Tuning a nanobody against a cAMP-binding domain

The target, a cAMP-binding domain from Pseudonocardiaceae of the kind found in CRP or the regulatory subunits of cAMP-dependent protein kinases: MYANILCILDVLTDDQHTKLKALGTRVRFPADQTLFFEGQPSHSVLLIEEGSVKITKVAPDDTEMILAIRGAGELLGDEGVLMDEPRSATVTTITELSAIDVDADELRKFVREEDLWPTMYQAVVARGRQSDQRTLLGRLDVKYRLARWLLDIAAEVGEQTEEGWTIELLLSQQDIASRIGASRDAVAIELRKLREKGLLSTGRRKIVLHDLGTLNRIAAV

The starting binder, a nanobody (VHH): QWQLVESGGGLVQAGGSLRLSCTASGFGVRIYYAAWYRQTAGNEREWVAFISSSDSTSYAKSVKGRFTISRDNAKNTVYLQMNSLKPEDTAVYYCATRLIDEETGLAGNYWGQGTPVTVSS

Predicted structure:
């Protein structure tokens, strides 16, 4: 499923959010630190307070692919804990990260004691219906979806530099294609068009956005 | 500044036992939780055992009932007691820990250098 995945935090009241935070331990990690290793049993979750992480997976040809970027207010690893499954991906800090680390057993107990399973089930059903709508609409103009995605990533991890608004990420065109519901070839074509219009530049490990206003107009269609 | 040092590996006959140790050192450091992994030549690292911050433990199916993970917080040390060893347990064993300074909240994930274990038939 390529849409946003349900997070347990989406169904918590403010009081429950406070209780969840109290179950964990505050931790800080330096940038470029692996937090979860793909295949590791899911023994804890991290609630991000500040900073961002990348979620990656190693493809069969040993290349690393970025699946997602996550930031403040997001919970990492809860599906694996609640489903009792191994970590499906590697999670690495992009920036210094402040988070709350909650043990898997404590999270499971919290979910039971707060009677969250019915609410989570309803939310999963609702998200499934929304994801079906996004799948049907995923045949829309790749240009629009690519522009929207670029602006979203820039807002999460971008920085103003001398070259422009810069996104320093190692992303394949296949990673982008998966996120926006397009083929890799379609993403390559649309990225080339945006470069040719001067709206962005690509380099090793970065994308520089030169005209956010025009990108916003494209994404608004 | 923070380090993990593994020890206790070596050569042992099938059916024998070994106890691996993993000790954290450095100013302010404590082990928050820990795991043991192992790796055979040409393969990915395989998870073996885990111990949580509250001392809950879990094990891979291949070692359950034979291996025990434990820790001594006063010594900043995690142990893997390996009993009833089999030739297929031959691997390099790695300690992986989340270390924390409880006063500052600084944390990080660290791997030991690896300790070889050889189980002969």
């Amino acid at each position: 499923m390529y849409a946003n995945i349900l997070c347990i935090l989406d169904v918590l009241t403010d009081d429950q959010h406070t209780k969840l935070k109290a179950l964990g331990t505050r931790v800080r990690f330096p940038a470029d630190q692996t937090l979860f290793f793909e295949g590791q049993p899911s023994h804890s979750v991290l609630l991000i307070e500040e900073g961002s992480v990348k979620i990656t997976k190693v493809a069969p040809d040993d290349t690393e692919m970025i699946l997602a970027i996550r930031g403040a207010g997001e919970l990492l690893g809860d599906e694996g804990v609640l489903m009792d499954e191994p970590r499906s991906a590697t999670v690495t800090t992009i920036t210094e990260l402040s988070a709350i680390d909650v043990d898997a057993d404590e999270l499971r107990k919290f979910v039971r004691e707060e009677d969250l399973w019915p609410t989570m089930y309803q939310a999963v059903v609702a998200r499934g219906r929304q994801s079906d709508q996004r799948t049907l609409l995923g045949r829309l103009d790749v240009k629009y979806r690519l522009a929207r995605w670029l602006l979203d990533i820039a807002a999460e991890v971008g920085e103003q530099t001398e070259e422009g608004w810069t996104i320093e990420l190692l992303l394949s065109q296949q990673d982008i294609a998966s996120r926006i519901g397009a083929s890799r070839d379609a993403v390559a074509i649309e990225l080339r068009k945006l470069r040719e219009k001067g709206l962005l530049s690509t380099g090793r490990r970065k994308i520089v956005l030169h005209d956010l206003g025009t990108l916003n107009r494209i994404a608004a269609v | 500044q923070w380090q993990l040092v593994e020890s206790g590996g070596g050569l042992v006959q099938a059916g024998g036992s070994l106890r691996l140790s993993c000790t954290a050192s450095g100013f302010g450091v404590r082990i928050y939780y820990a795991a043991w992994y192992r790796q055979t030549a040409g393969n990915e690292r395989e998870w073996v055992a885990f111990i949580s911050s509250s001392d809950s433990t879990s094990y891979a199916k291949s070692v359950k009932g034979r291996f025990t993970i434990s820790r001594d917080n006063a010594k900043n040390t995690v142990y893997l007691q390996m009993n009833s060893l089999k030739p297929e347990d031959t691997a390099v064993y790695y300690c992986a820990t989340r270390l924390i300074d409880e006063e500052t909240g600084l944390a990080g994930n660290y791997w030991g250098q690896g300790t070889p274990v050889t189980v002969s038939s």

The site combines strand residues of the target, chiefly T25 to F29 and the acidic D101 and D103, with a loop that includes Q33, L35 and H43. Target D105 and E106 add more negative charge from a helix. Numbering is sequential along each chain and follows no antibody scheme.

All structures and binding effects here are computed, and none is an experimental measurement. Each candidate is built on the best design so far, called the baseline, and compared with it.

The first candidate carries Y33L in CDR1, where the binder's tyrosine only grazes target S44 and D101. The edit is predicted to be neutral, and the baseline stays. Leucine keeps a marginal contact with target D101, so a hydrophobic side chain seems to offer this acidic spot no more than the ring does.

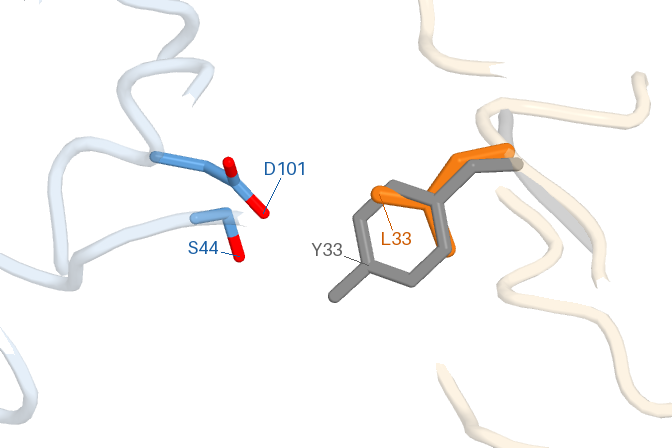
Y33L is shown near target S44 and D101, with the old side chain gray, the new one orange and target residues blue. These views use one predicted model apiece and draw its polar contacts as dashes; some don't hold up in repeat predictions, and the text doesn't count them.

The next candidate pairs S54D in CDR2 with R98Y in CDR3. Binder S54 brushes target D103, while R98 rests against target F29, hydrogen bonds to the L35 backbone and forms a salt bridge with D101. Computed binding goes down, and both edits are dropped. Neither new side chain can be placed reliably. Adding an acid and removing a base may suit an acidic site poorly, but the two effects cannot be separated.

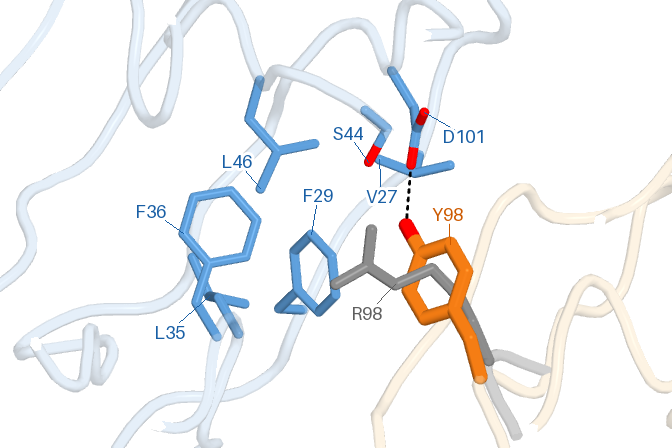
R98Y is shown among target residues including F29, L35 and D101.

Y33Q returns to the binder tyrosine that skims target S44 and D101. The modelled interaction gets stronger, and the edit joins the baseline. Glutamine hydrogen bonds to target D101, although binder A107 loses its packing against target V27 and binder N109 its bond to the target L35 backbone. The amide probably gives the carboxylate a well-placed donor, which neither tyrosine nor leucine supplies here.

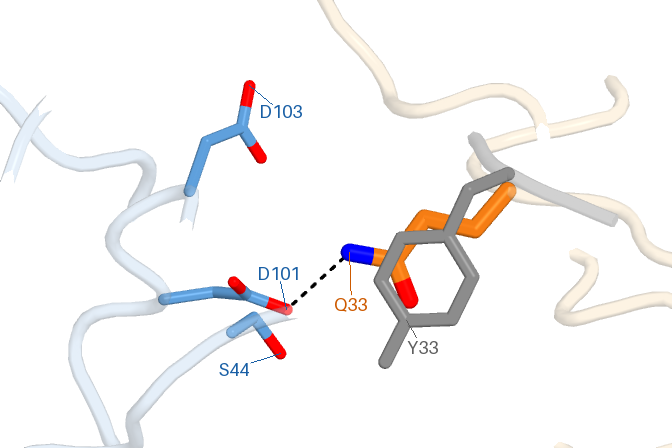
Y33Q is shown with target S44, D101 and D103.

Next door in CDR1, Y32R replaces a tyrosine lying against target T25, V27 and D101. This candidate is predicted to bind more tightly and becomes the baseline. Arginine still packs against target T25 and D101, and adds hydrogen bonds to T25 and the D101 backbone, plus a salt bridge with D101. Among other shifts, binder Q33 gains a bond to target D103, while binder S54 loses one. The likely advantage is a long side chain that preserves packing while delivering a complementary charge.

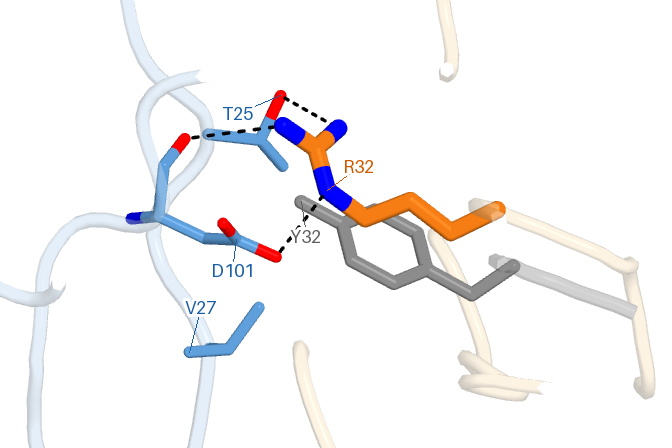
Y32R is shown beside target T25, V27 and D101.

S58D in CDR2 and G105R in CDR3 come together. Binder S58 hardly reaches target H43, and G105 shares a backbone hydrogen bond with target R28. The pair is predicted to be beneficial, and both edits are carried forward. D58 hydrogen bonds to target H43. R105 keeps the backbone pairing and adds bonds to target T25 and the R26 backbone, while binder R32 gives up its bond to T25. Either edit could account for the gain.

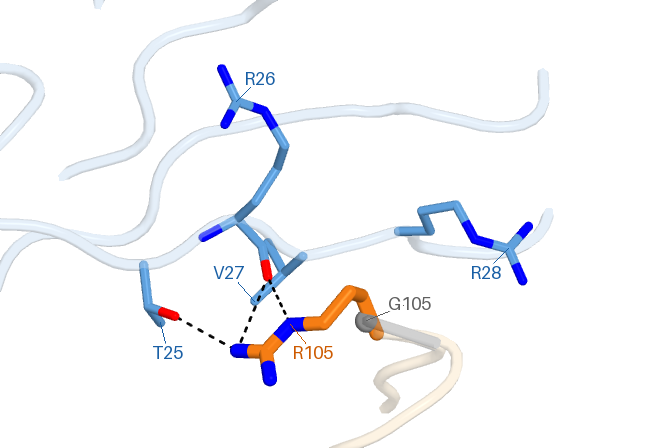
G105R is shown along target T25, R26, V27 and R28.

S53R alters a CDR2 serine that hydrogen bonds to target D103 through both backbone and side chain. Computed binding goes down sharply, so serine stays. The arginine forms salt bridges with target D103 and E106 and bonds to the L23 backbone, but binder Q33 loses its bonds to target D101 and D103, and binder S52 its packing against D103. The bulky residue appears to upset a close-fitting polar network worth more than the new charge pairs.

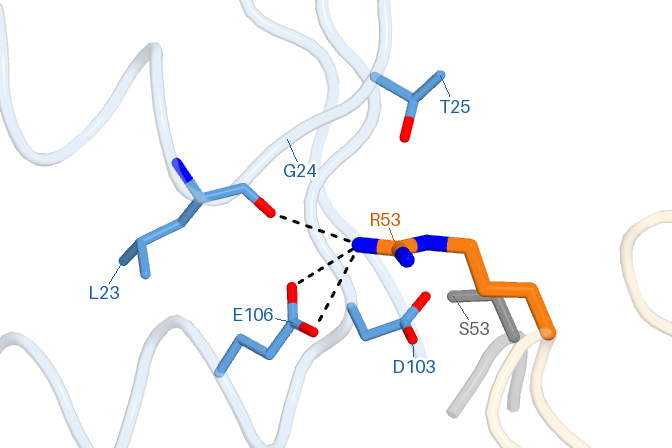
S53R is shown with target residues including L23, D103 and E106.

Another candidate combines R98Q and R105G in CDR3. Binder R98 engages target F29, L35 and D101, and R105 engages target T25, R26 and R28. The modelled interaction gets much weaker, and the baseline holds. Of those contacts, only the packing against F29 and the backbone pairing with R28 survive. Binder R32 and Q33 also lose hydrogen bonds to target D101. The lost polar contacts are the likely cause, though this candidate alone cannot divide the blame.

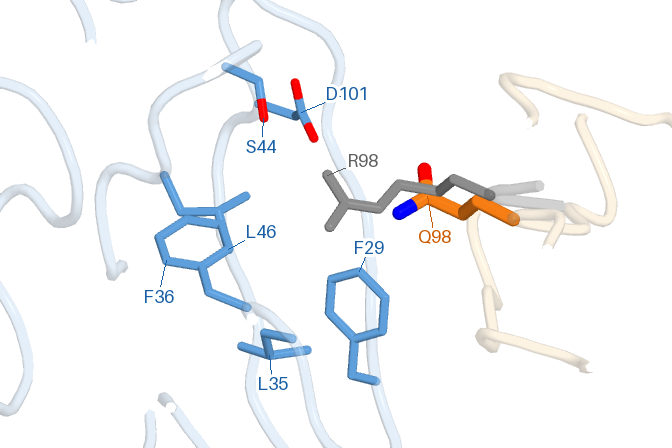
R98Q is shown near target F29, L35, D101 and their neighbours.

N109Y changes a CDR3 asparagine that bonds to the backbone of target T34 and L35, while its own backbone bonds to target Q33. The edit is predicted to be severely damaging and is discarded. Tyrosine instead lies against target F37 and hydrogen bonds to Q40. These contacts apparently cannot replace a compact amide fitted to the loop's main chain.

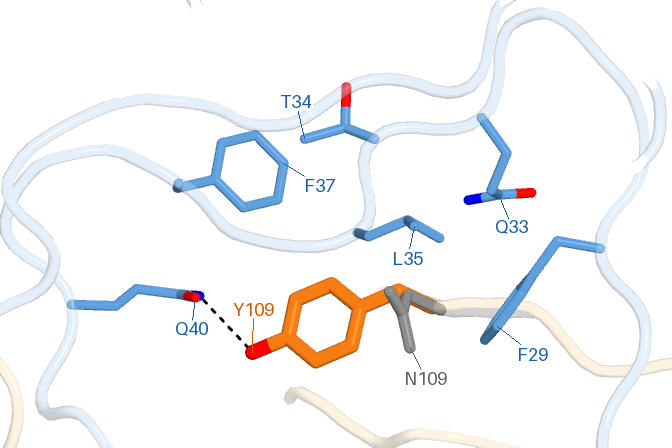
N109Y is shown with target residues including Q33, T34, L35, F37 and Q40.

R98Q is now tried alone, replacing the arginine that touches target F29, L35 and D101. The candidate is predicted to bind more weakly and is set aside. Glutamine keeps the packing against target F29 but loses the L35 bond and the D101 salt bridge, suggesting that arginine's charge and reach matter. The drop is smaller than with R105G included, which implies that binder R105 makes its own contribution.

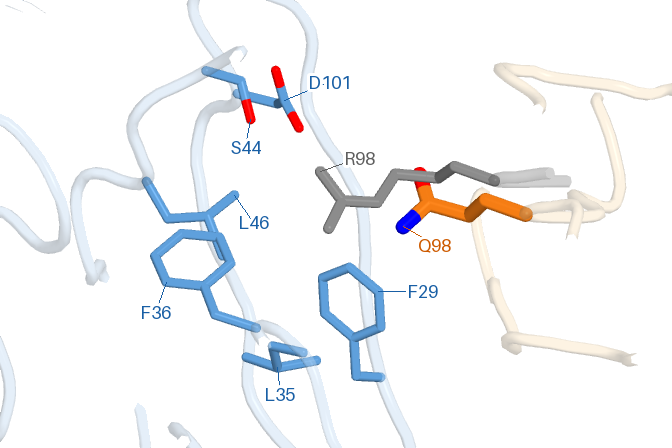
R98Q is shown amid target F29, L35, F36, S44, L46 and D101.

R32S shortens the CDR1 arginine that leans on target T25 and holds D101 by packing, a hydrogen bond and a salt bridge. The edit is predicted to be deleterious, so arginine remains. Serine finds no lasting contact, and binder Q33 loses its bonds to target D101 and D103. New bonds from binder S52 and S54 to target D103 do not seem to compensate. R32 may both grip the target and help position its neighbour.

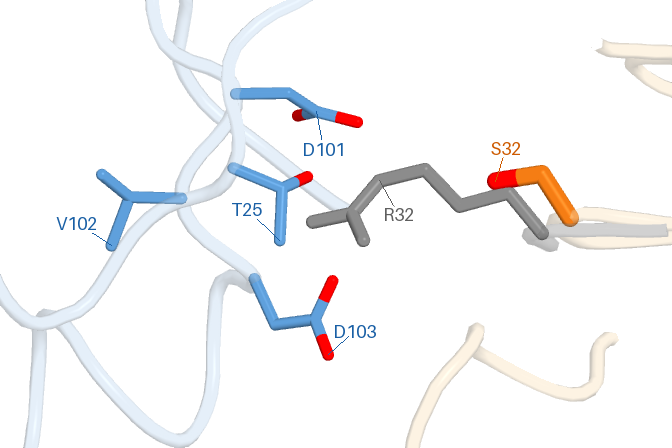
R32S is shown with target T25, D101, V102 and D103.

S54T adds a methyl group to a CDR2 serine at the fringe of target D103 and E106. It is predicted to be tolerated, with no clear gain, and is not adopted. Threonine makes the same faint contacts, while binder S56 gains packing against target D105. This position is probably too peripheral for so mild a change to matter.

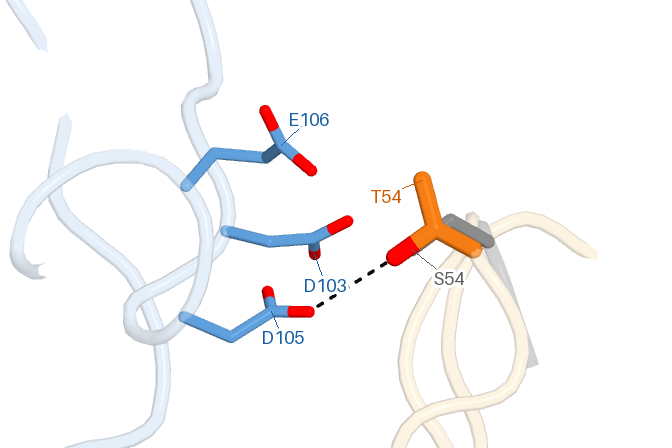
S54T is shown near target D103, D105 and E106.

A107W enlarges a CDR3 alanine that nestles against target V27 and F29 and pairs with the R28 backbone. Computed binding goes down steeply, and alanine is retained. The tryptophan's position is too uncertain to read contacts from. A plausible inference is that its rings cannot fit where the two backbones run so close.

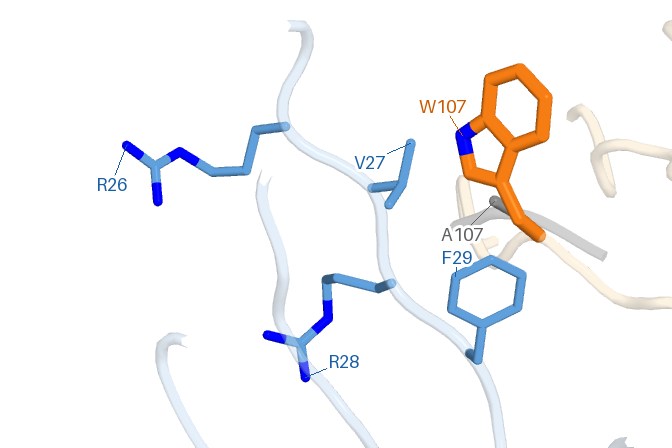
A107W is shown along target R26, V27, R28 and F29.

T104I replaces a CDR3 threonine whose backbone hydrogen bonds to target R28. The candidate is predicted to bind far more weakly and is rejected. Isoleucine keeps that bond, so the local contacts do not explain the result. Farther away, binder Q33 loses its bonds to target D101 and D103, and binder S52 its packing against D103, which may reflect a shift in how the nanobody sits.

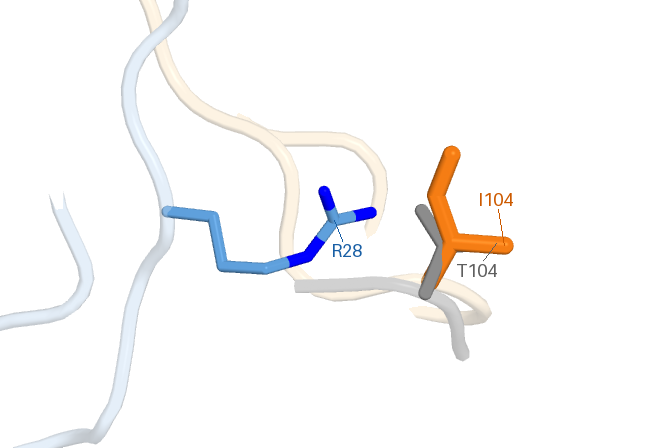
T104I is shown beside target R28.

R32H in CDR1 is combined with F50T in CDR2. Binder R32 contacts target T25 and D101, and F50 lies against target H43. The modelled interaction gets far weaker, and neither edit is kept. H32 packs against target T25 and hydrogen bonds to D101 without a salt bridge, while T50 touches and hydrogen bonds to target H43. Binder Q33 loses its bonds to both target aspartates, and binder R105 its bond to target T25. The missing charge may contribute, but so may the missing phenyl ring.

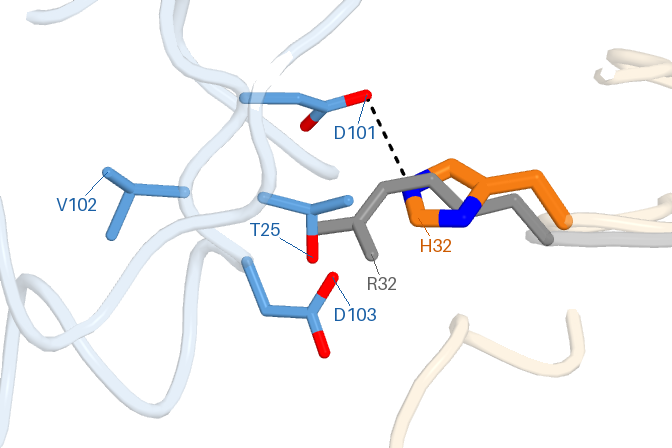
R32H is shown with target T25, D101, V102 and D103.

F50Y and D58S both alter CDR2 beside target H43, which F50 meets with its ring and D58 with a hydrogen bond. Computed binding is essentially unchanged, and the baseline stands. Tyrosine preserves the packing, while serine scarcely reaches the histidine. Unless the edits offset each other, the D58 bond adds little.

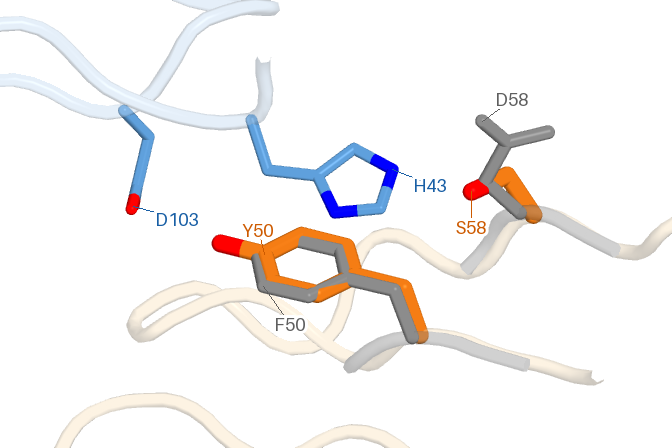
F50Y and D58S are shown with target H43 and D103.

The best design overall carries Y32R, Y33Q, S58D and G105R, and is predicted to bind far more tightly than the start, with a confidently modelled interface.

Its sequence: QWQLVESGGGLVQAGGSLRLSCTASGFGVRIRQAAWYRQTAGNEREWVAFISSSDSTDYAKSVKGRFTISRDNAKNTVYLQMNSLKPEDTAVYYCATRLIDEETRLAGNYWGQGTPVTVSS

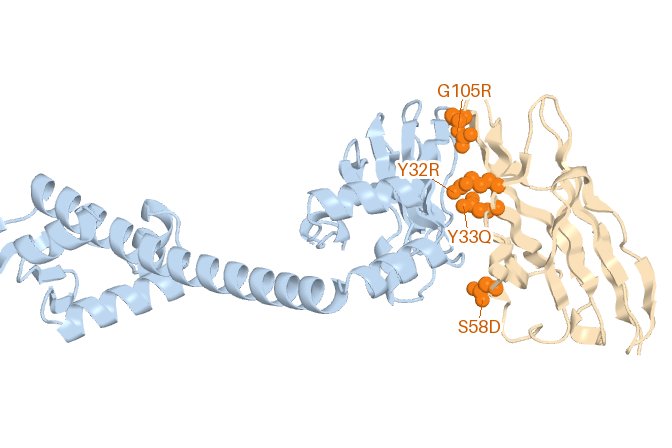
The whole final complex is shown with the target pale blue, the binder pale orange and the side chains that differ from the start as orange spheres.

Against this target, the predictions favor a connected polar network around target D101 and D103, with arginines at binder positions 32 and 98, glutamine at 33 and a small serine at 53. Along target T25 to F29, they favor CDR3 backbone pairing, with threonine at binder 104, arginine at 105 and a compact alanine at 107. Binder N109 suits the backbone of the target loop, and binder W47 and an aromatic residue at 50 cover target H43. Binder positions 54 and 58 appear more forgiving.

The edits to avoid, by these predictions, are those that remove the interface arginines, put bulk at binder 53, 107 or 109, or place isoleucine at 104. Even a new salt bridge can be a poor trade when it comes at the cost of the hydrogen bonds already holding target D101 and D103.